# Nanobody variants against a Roseateles STAS domain-containing protein

Target, a STAS domain-containing protein from Roseateles: MAETNAELFSLTMGPEMTISQAADIHGLLLETVGRLNGGLSLDLSAVSDFDSTGIQLLLATHKTMQERAAEFRLHEPSKVVLSALQCYGLDANLQSLGQASASED

Starting nanobody, numbered sequentially: EVQLVESGGGLVQPGGSLRLSCAASGFTSNYYYESWVRQAPGKGLEWVATIVSYGGPHDYVDSVKGRFTISRDNAKKSLYLQMNSLRAEDTAVYYCARSKSLDNPFEYRGQGTLVTVSS

The two are predicted to dock like this:
Amino acid sequence: MAETNAELFSLTMGPEMTISQAADIHGLLLETVGRLNGGLSLDLSAVSDFDSTGIQLLLATHKTMQERAAEFRLHEPSKVVLSALQCYGLDANLQSLGQASASED
Amino acid sequence: EVQLVESGGGLVQPGGSLRLSCAASGFTSNYYYESWVRQAPGKGLEWVATIVSYGGPHDYVDSVKGRFTISRDNAKKSLYLQMNSLRAEDTAVYYCARSKSLDNPFEYRGQGTLVTVSS
Repeated sequence: MAETNAELFSLTMGPEMTISQAADIHGLLLETVGRLNGGLSLDLSAVSDFDSTGIQLLLATHKTMQERAAEFRLHEPSKVVLSALQCYGLDANLQSLGQASASED
Repeated sequence: EVQLVESGGGLVQPGGSLRLSCAASGFTSNYYYESWVRQAPGKGLEWVATIVSYGGPHDYVDSVKGRFTISRDNAKKSLYLQMNSLRAEDTAVYYCARSKSLDNPFEYRGQGTLVTVSS
């Protein structure tokens, strides 16, 4: 009997996940996902500027990781990220995949 | 104006260690592939290592694996190359480089810092 404790590849995002960085973030995420053999954890703790473009980037990454049957986690989303998720009615879907904890710890 | 400035080079004996630093300024994006490349006297450029910005080390040329470590301080936006167990063949001018695509790894390059490994 084996317990699976696979390490996720961690990618720290920030500080800005907005329209002005969209093409660069999209390119980085595509390159990173294309090289992975396993799951991905996005560290969102340093994100201080986040808009609907950020939401779209997270949703696209989630979809890609689902299609690959690979784990996708949001690590420590900042308050700005959590607020945006709630505003767009998406907090339950993304939270169910990531063990999000606000910076309360 | 974008700039990359390497530092930390010098003269060291075989088996010694050096740590190279790269300071970046003028860049408007936080998302790059960051690399160290080197040029030995009379030779062409050789890729050494690449790290994904806001990620971990990505890959190294075989001749430095286990001896060199690429790293980045995201808060300082500084790139580093820790070089251990240095050999005469590591003598070169070392450059840091940034690019938005692995297809063009030398999009931005600094002036270089000289590393001499000699008795």

All structures and binding effects described here, however plausible, were computed rather than measured.

## Step 1: H58->L and D103->K

Neither the binder's H58, in CDR2, nor its D103, in CDR3, had steady contact with the target. With leucine and lysine in their places, predicted binding was much stronger, and this variant became the reference.

L58 rested against target F9, while K103 only grazed target E31. Binder Y33 traded its packing against E31 for hydrogen bonds to target L28 and T32, and binder Y54 stopped packing against target T12. Covering an aromatic ring with leucine plausibly helped, though neither change was tested alone.

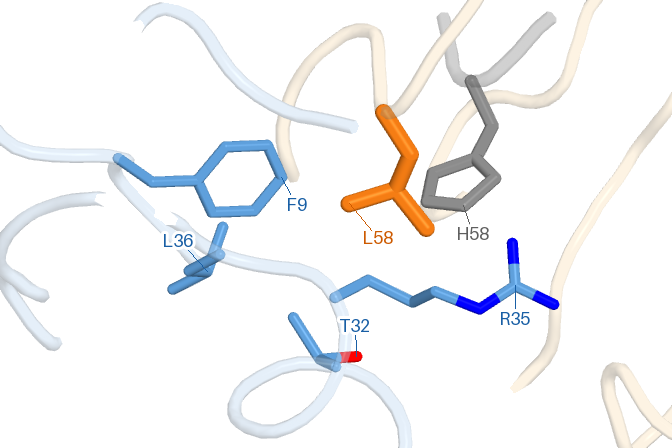
H58->L beside target F9, T32, R35 and L36, with the old side chain gray, the new one orange and target residues blue. Throughout, dashed lines are the polar contacts of just the one model drawn; the description keeps to bonds found in a majority of the models.

## Step 2: N30->V and Y54->G

In CDR1, N30 hydrogen-bonded to the backbone of target G14; in CDR2, Y54 bonded through its own backbone to target T12. Predicted affinity rose sharply, and both changes joined the reference.

V30 lightly brushed target G14 and Q21, and G54 kept the bonds to T12, which needed no side chain. The contacts alone did not explain the gain, although glycine may have let the backbones pair with less strain.

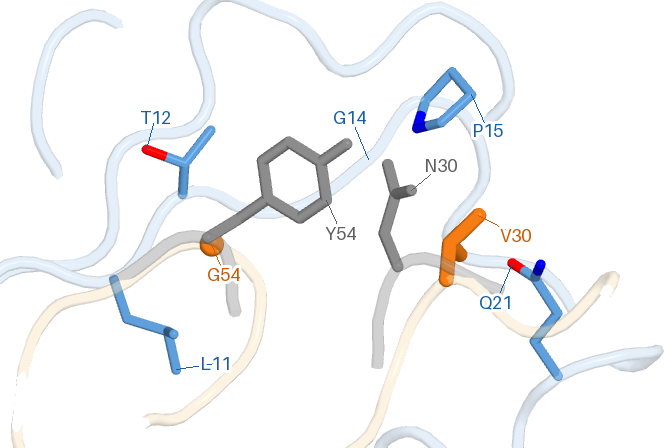
Y54->G and N30->V with target L11, T12, G14, P15 and Q21.

## Step 3: Y31->K and L58->I

Y31, in CDR1, lay against target M13, Q21, I25 and L28 and hydrogen-bonded to the backbone of G14 and E16. Binder L58 covered target F9. Predicted binding was greatly reduced, so the reference stayed.

The variant could not be placed reliably on the target. A flexible, charged lysine seemed a poor substitute for a ring in largely nonpolar surroundings, but isoleucine may also have contributed.

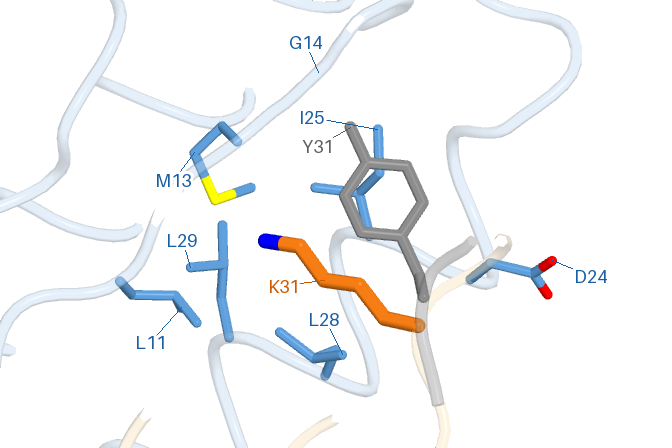
Y31->K, overlaid on the reference pose, with target M13, G14, I25 and L28.

## Step 4: V30->G and K103->S

Both binder residues sat at the margin, V30 near target G14 and Q21, and K103 near target E31. Shortening them weakened predicted binding, and neither change was kept.

G30 had no lasting contact, while S103 still grazed E31. These small differences explained little; a floppier CDR1 or the loss of a positive charge near the glutamate could have mattered.

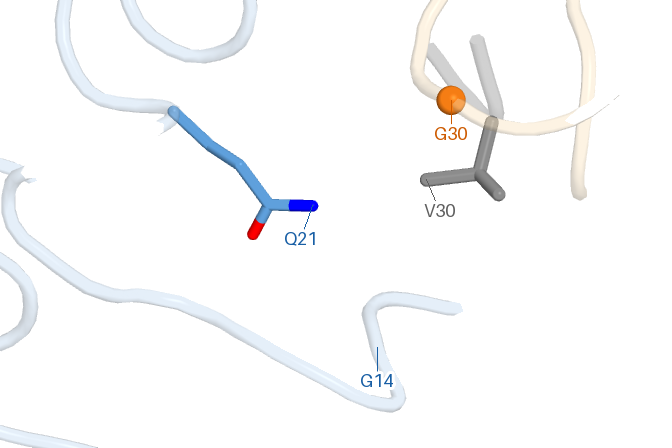
V30->G with target G14 and Q21.

## Step 5: V30->Y and G55->F

Aromatic rings replaced V30, which skimmed target G14 and Q21, and CDR2's G55, which skimmed target S10 and L11. Predicted affinity fell steeply, and the pair was dropped.

No dependable pose emerged. One possibility was that phenylalanine found no room beside the target's strand.

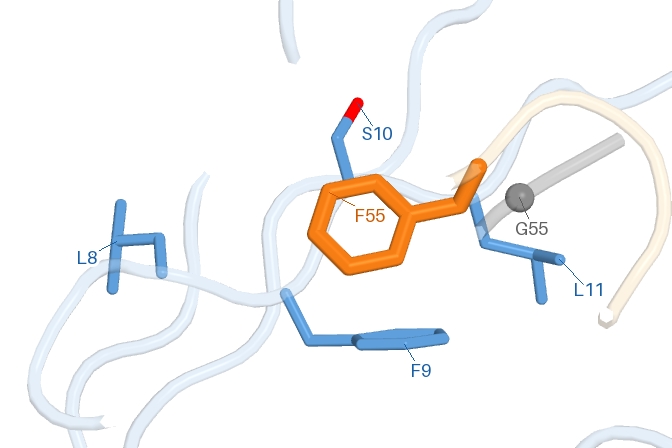
G55->F with target L8, F9, S10 and L11.

## Step 6: V30->S and G56->T

V30 made glancing contact with target G14 and Q21, as CDR2's G56 did with target F9 and S10. Together the changes were expected to hurt binding, and the reference stood.

S30 brushed target G14 and P15, while T56 packed against F9 and hydrogen-bonded to the S10 backbone. However, binder G54 lost its backbone pairing with target T12, and binder Y31 its packing against target L28. The new contacts apparently came at the expense of more useful ones.

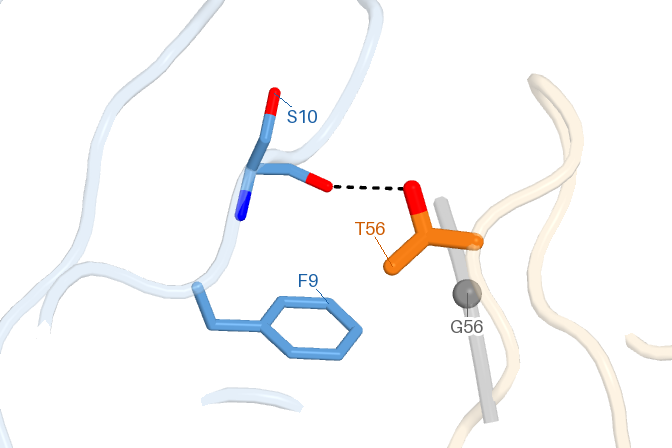
G56->T with target F9 and S10.

## Step 7: G54->R and K100->R

G54 paired with the backbone of target T12, and K100, in CDR3, lay against target D24 in a salt bridge. With two arginines, predicted binding was far weaker, and both were discarded.

R54 kept the pairing and added contacts with target T12 and G14, and binder S29 gained a hydrogen bond to D24. R100, though, only grazed target D24 and E31. Conserving the charge had not conserved the salt bridge, which probably accounted for part of the loss.

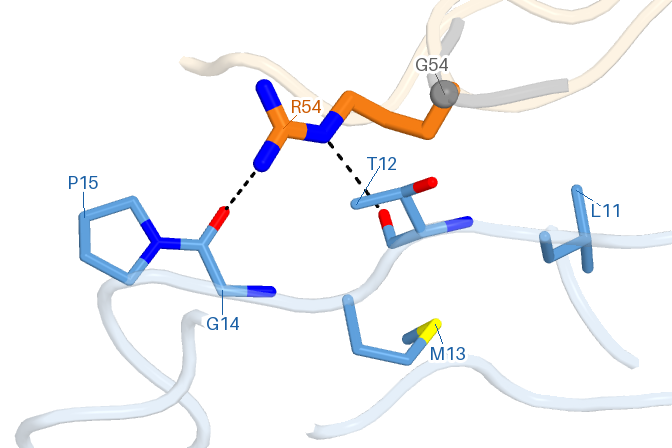
G54->R with target L11, T12, M13, G14 and P15.

## Step 8: Y33->F and S53->A

Y33, in CDR1, packed against target L28 and hydrogen-bonded to its backbone and to T32. S53, in CDR2, lightly touched target L11 and L28. Removing both hydroxyls left predicted binding essentially unchanged, and the reference was retained.

F33 lay against target L28 and E31, and A53 still brushed L11. Ring packing may have made up for the lost hydrogen bonds.

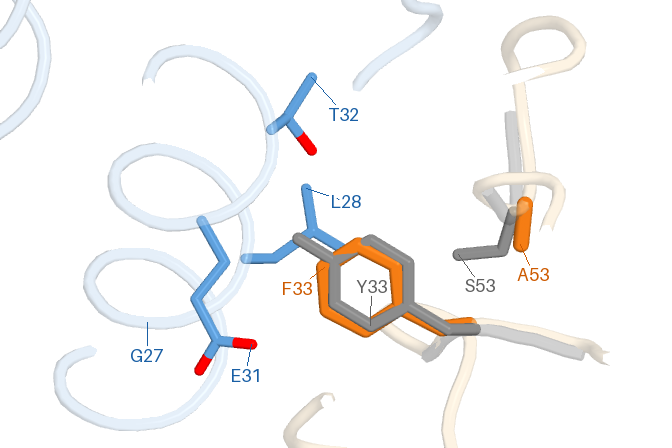
Y33->F and S53->A with target G27, L28, E31 and T32.

## Step 9: G54->V and G56->T

Branched side chains replaced G54, the backbone partner of target T12, and G56, which grazed target F9 and S10. A large fall in predicted affinity ruled the pair out.

V54 kept the backbone pairing and packed against target L11 and L28, while T56 made only light contact. Binder S29 gained a hydrogen bond to target D24, but binder Y31 lost its packing against L28, as in step 6. The loop may have needed its glycines to sit without disturbing CDR1.

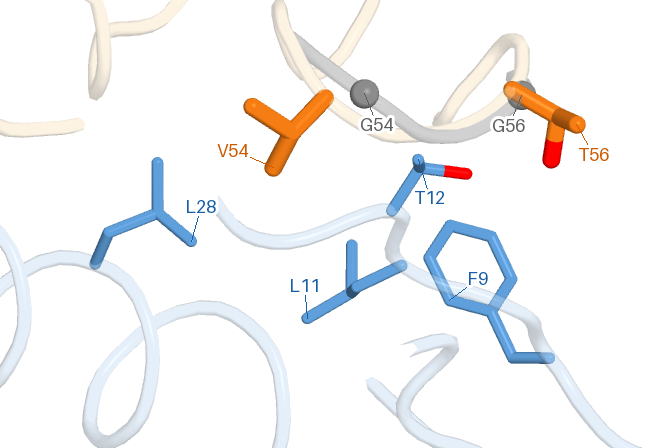
G54->V and G56->T with target F9, L11, T12 and L28.

## Step 10: Y31->H and G54->H

Histidines replaced Y31, nestled among target M13, Q21, I25 and L28, and G54, bonded to target T12. Predicted binding was much reduced, and neither was carried forward.

H54 preserved the backbone pairing, but H31 retained only L28 and lost the hydrogen bonds to target G14 and E16. The smaller ring probably could not span the site. A new salt bridge from binder D59 to target R35 did not compensate.

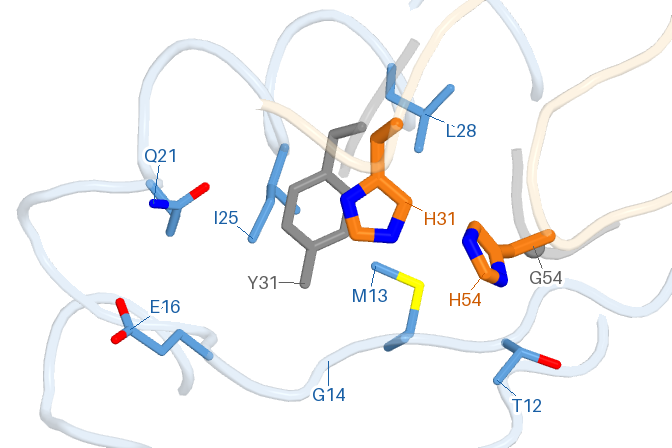
Y31->H and G54->H with target T12, M13, G14, E16, Q21, I25 and L28.

## Step 11: S53->T and L58->D

S53 sat just within reach of target L11 and L28, and L58 rested on target F9. These changes were expected to hurt badly and were set aside.

The pose was too uncertain to read contacts from. Aspartate would probably have paid to shed water beside the nonpolar F9, though threonine's share remained unknown.

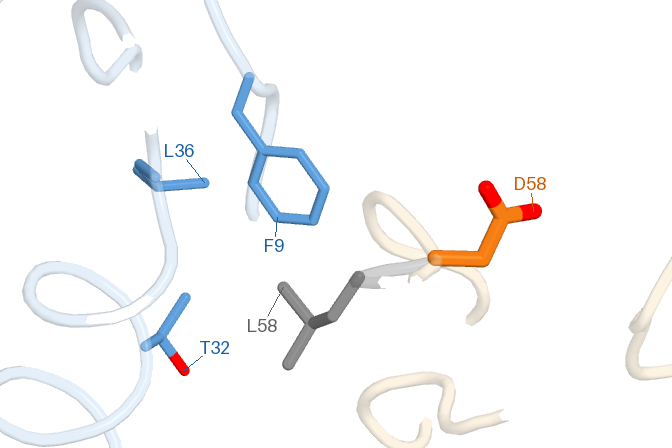
L58->D, overlaid on the reference pose, with target F9, T32 and L36.

## Step 12: Y33->W and S53->F

Larger side chains replaced Y33, which held target L28 and T32, and S53, which brushed target L11 and L28. Predicted affinity dropped markedly, leaving the reference in place.

W33 packed against target L28, E31 and T32 without tyrosine's hydrogen bonds, and binder S29 bonded to target D24. F53 touched no more than serine had. Since step 8 had tolerated losing those bonds, excess bulk was the likelier cause.

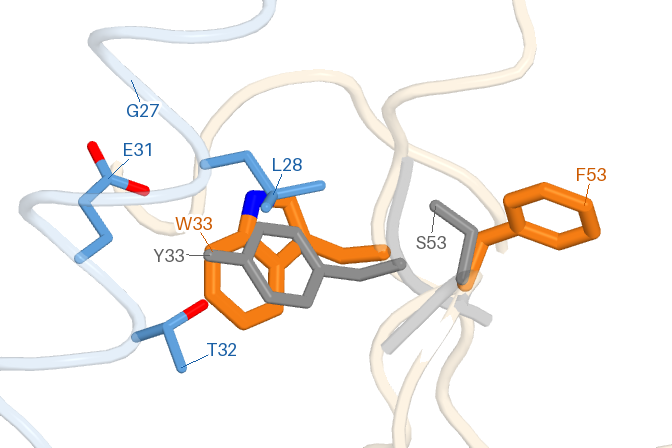
Y33->W and S53->F with target G27, L28, E31 and T32.

## Step 13: G55->V and L58->R

G55 skimmed target S10 and L11, next to where binder L58 met target F9. Predicted binding became far weaker, and the variant was not kept.

It settled into no reliable arrangement. Valine may have crowded the strand, arginine may have suited the nonpolar patch poorly, or both.

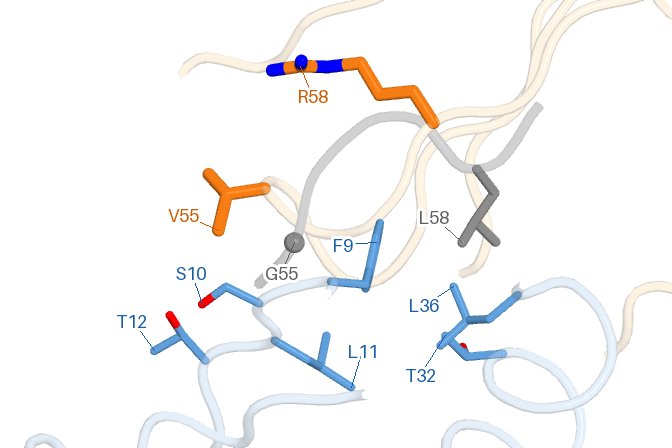
L58->R and G55->V, overlaid on the reference pose, with target F9, S10, L11 and L36.

## Step 14: S53->I and G55->Y

Both binder residues made faint contact with target L11, with S53 also near target L28 and G55 near target S10. Enlarging them greatly reduced predicted binding, so the reference remained.

There was no trustworthy pose to inspect. As in steps 5 and 13, sparse contact at position 55 may have concealed a shortage of space.

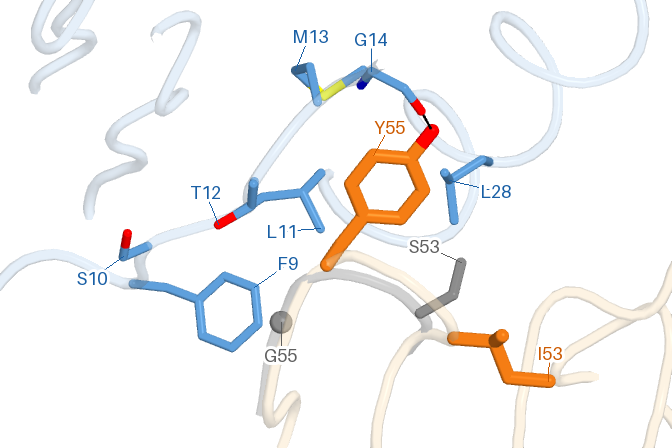
G55->Y and S53->I with target F9, S10, L11, T12 and L28.

## Step 15: G54->Y and L102->G

Position 54, paired with target T12, returned to tyrosine. Glycine replaced CDR3's L102, which leaned on target R35 and bonded through its backbone to target E31. Predicted affinity fell a long way, and both changes were rejected.

The binder's placement became uncertain. Because Y54 had allowed a defined pose in step 1, losing the leucine probably added to any cost of the tyrosine.

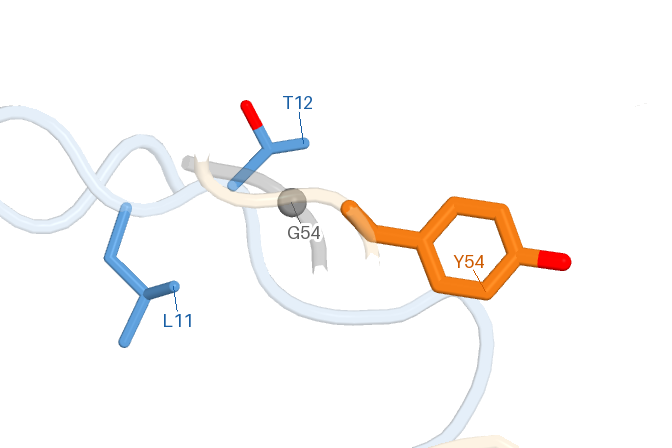
G54->Y with target L11 and T12.

## Step 16: Y33->F and G54->R

Y33 hydrogen-bonded to target L28 and T32, and G54 to target T12. Predicted binding was weaker, and the reference held.

F33 packed against target L28 and E31, while R54 kept the backbone pairing and added contacts with target T12 and G14. With F33 tolerated in step 8, arginine was the likelier burden, perhaps through lost backbone freedom. The larger fall in step 7 hinted at a separate cost for K100->R.

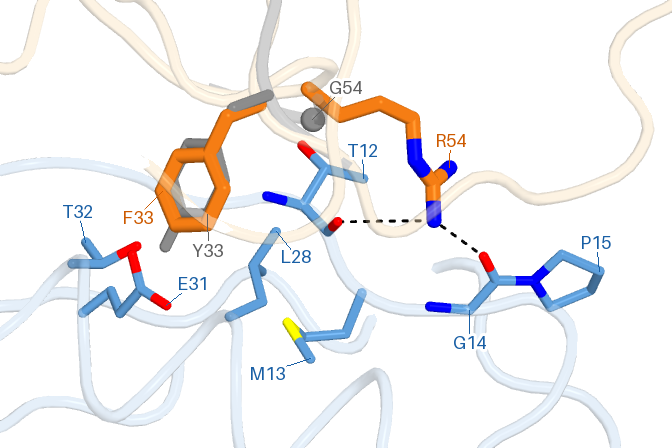
G54->R and Y33->F with target T12, G14, L28, E31 and T32.

## The final design

The best design was the reference from step 2, carrying N30->V, Y54->G, H58->L and D103->K. Its interface was modelled with confidence, and its predicted binding was much stronger than that of the start.

Final sequence: EVQLVESGGGLVQPGGSLRLSCAASGFTSVYYYESWVRQAPGKGLEWVATIVSGGGPLDYVDSVKGRFTISRDNAKKSLYLQMNSLRAEDTAVYYCARSKSLKNPFEYRGQGTLVTVSS

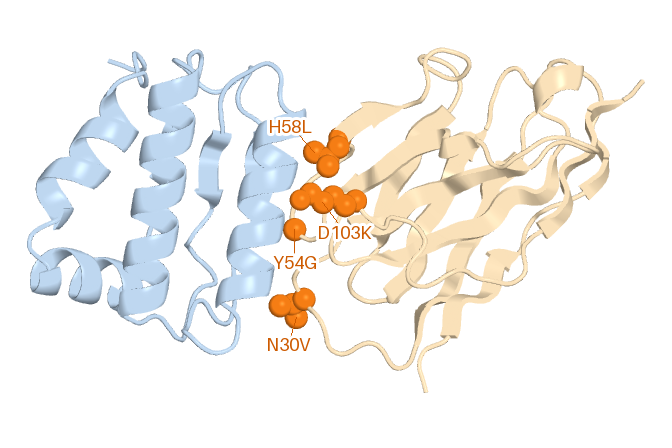
The whole final complex, with the target pale blue, the binder pale orange and side chains that differ from the start as orange spheres.

## What this target wants from a binder

Because changes came in pairs, preferences at single positions were inferences. In CDR1, the predictions favored tyrosine at 31, with its ring against target M13, Q21, I25 and L28 and hydrogen bonds to the nearby backbone. Position 33 accepted tyrosine or phenylalanine against the target's helix.

In CDR2, they favored serine or alanine at 53 and glycines at 54 to 56, with the backbone of 54 paired to target T12. Nonpolar residues flanked this stretch: L58 on target F9, and V52, never varied, on target F9, L11 and L28.

In CDR3, the favored design set K100 against target D24, S101 (also never varied) against target E31, and L102 against target R35.

The predictions argued against charge at 58, bulk at 53 to 56, and giving up Y31, K100 or L102. They favored a compact CDR2 that preserved these contacts over larger side chains that added new ones.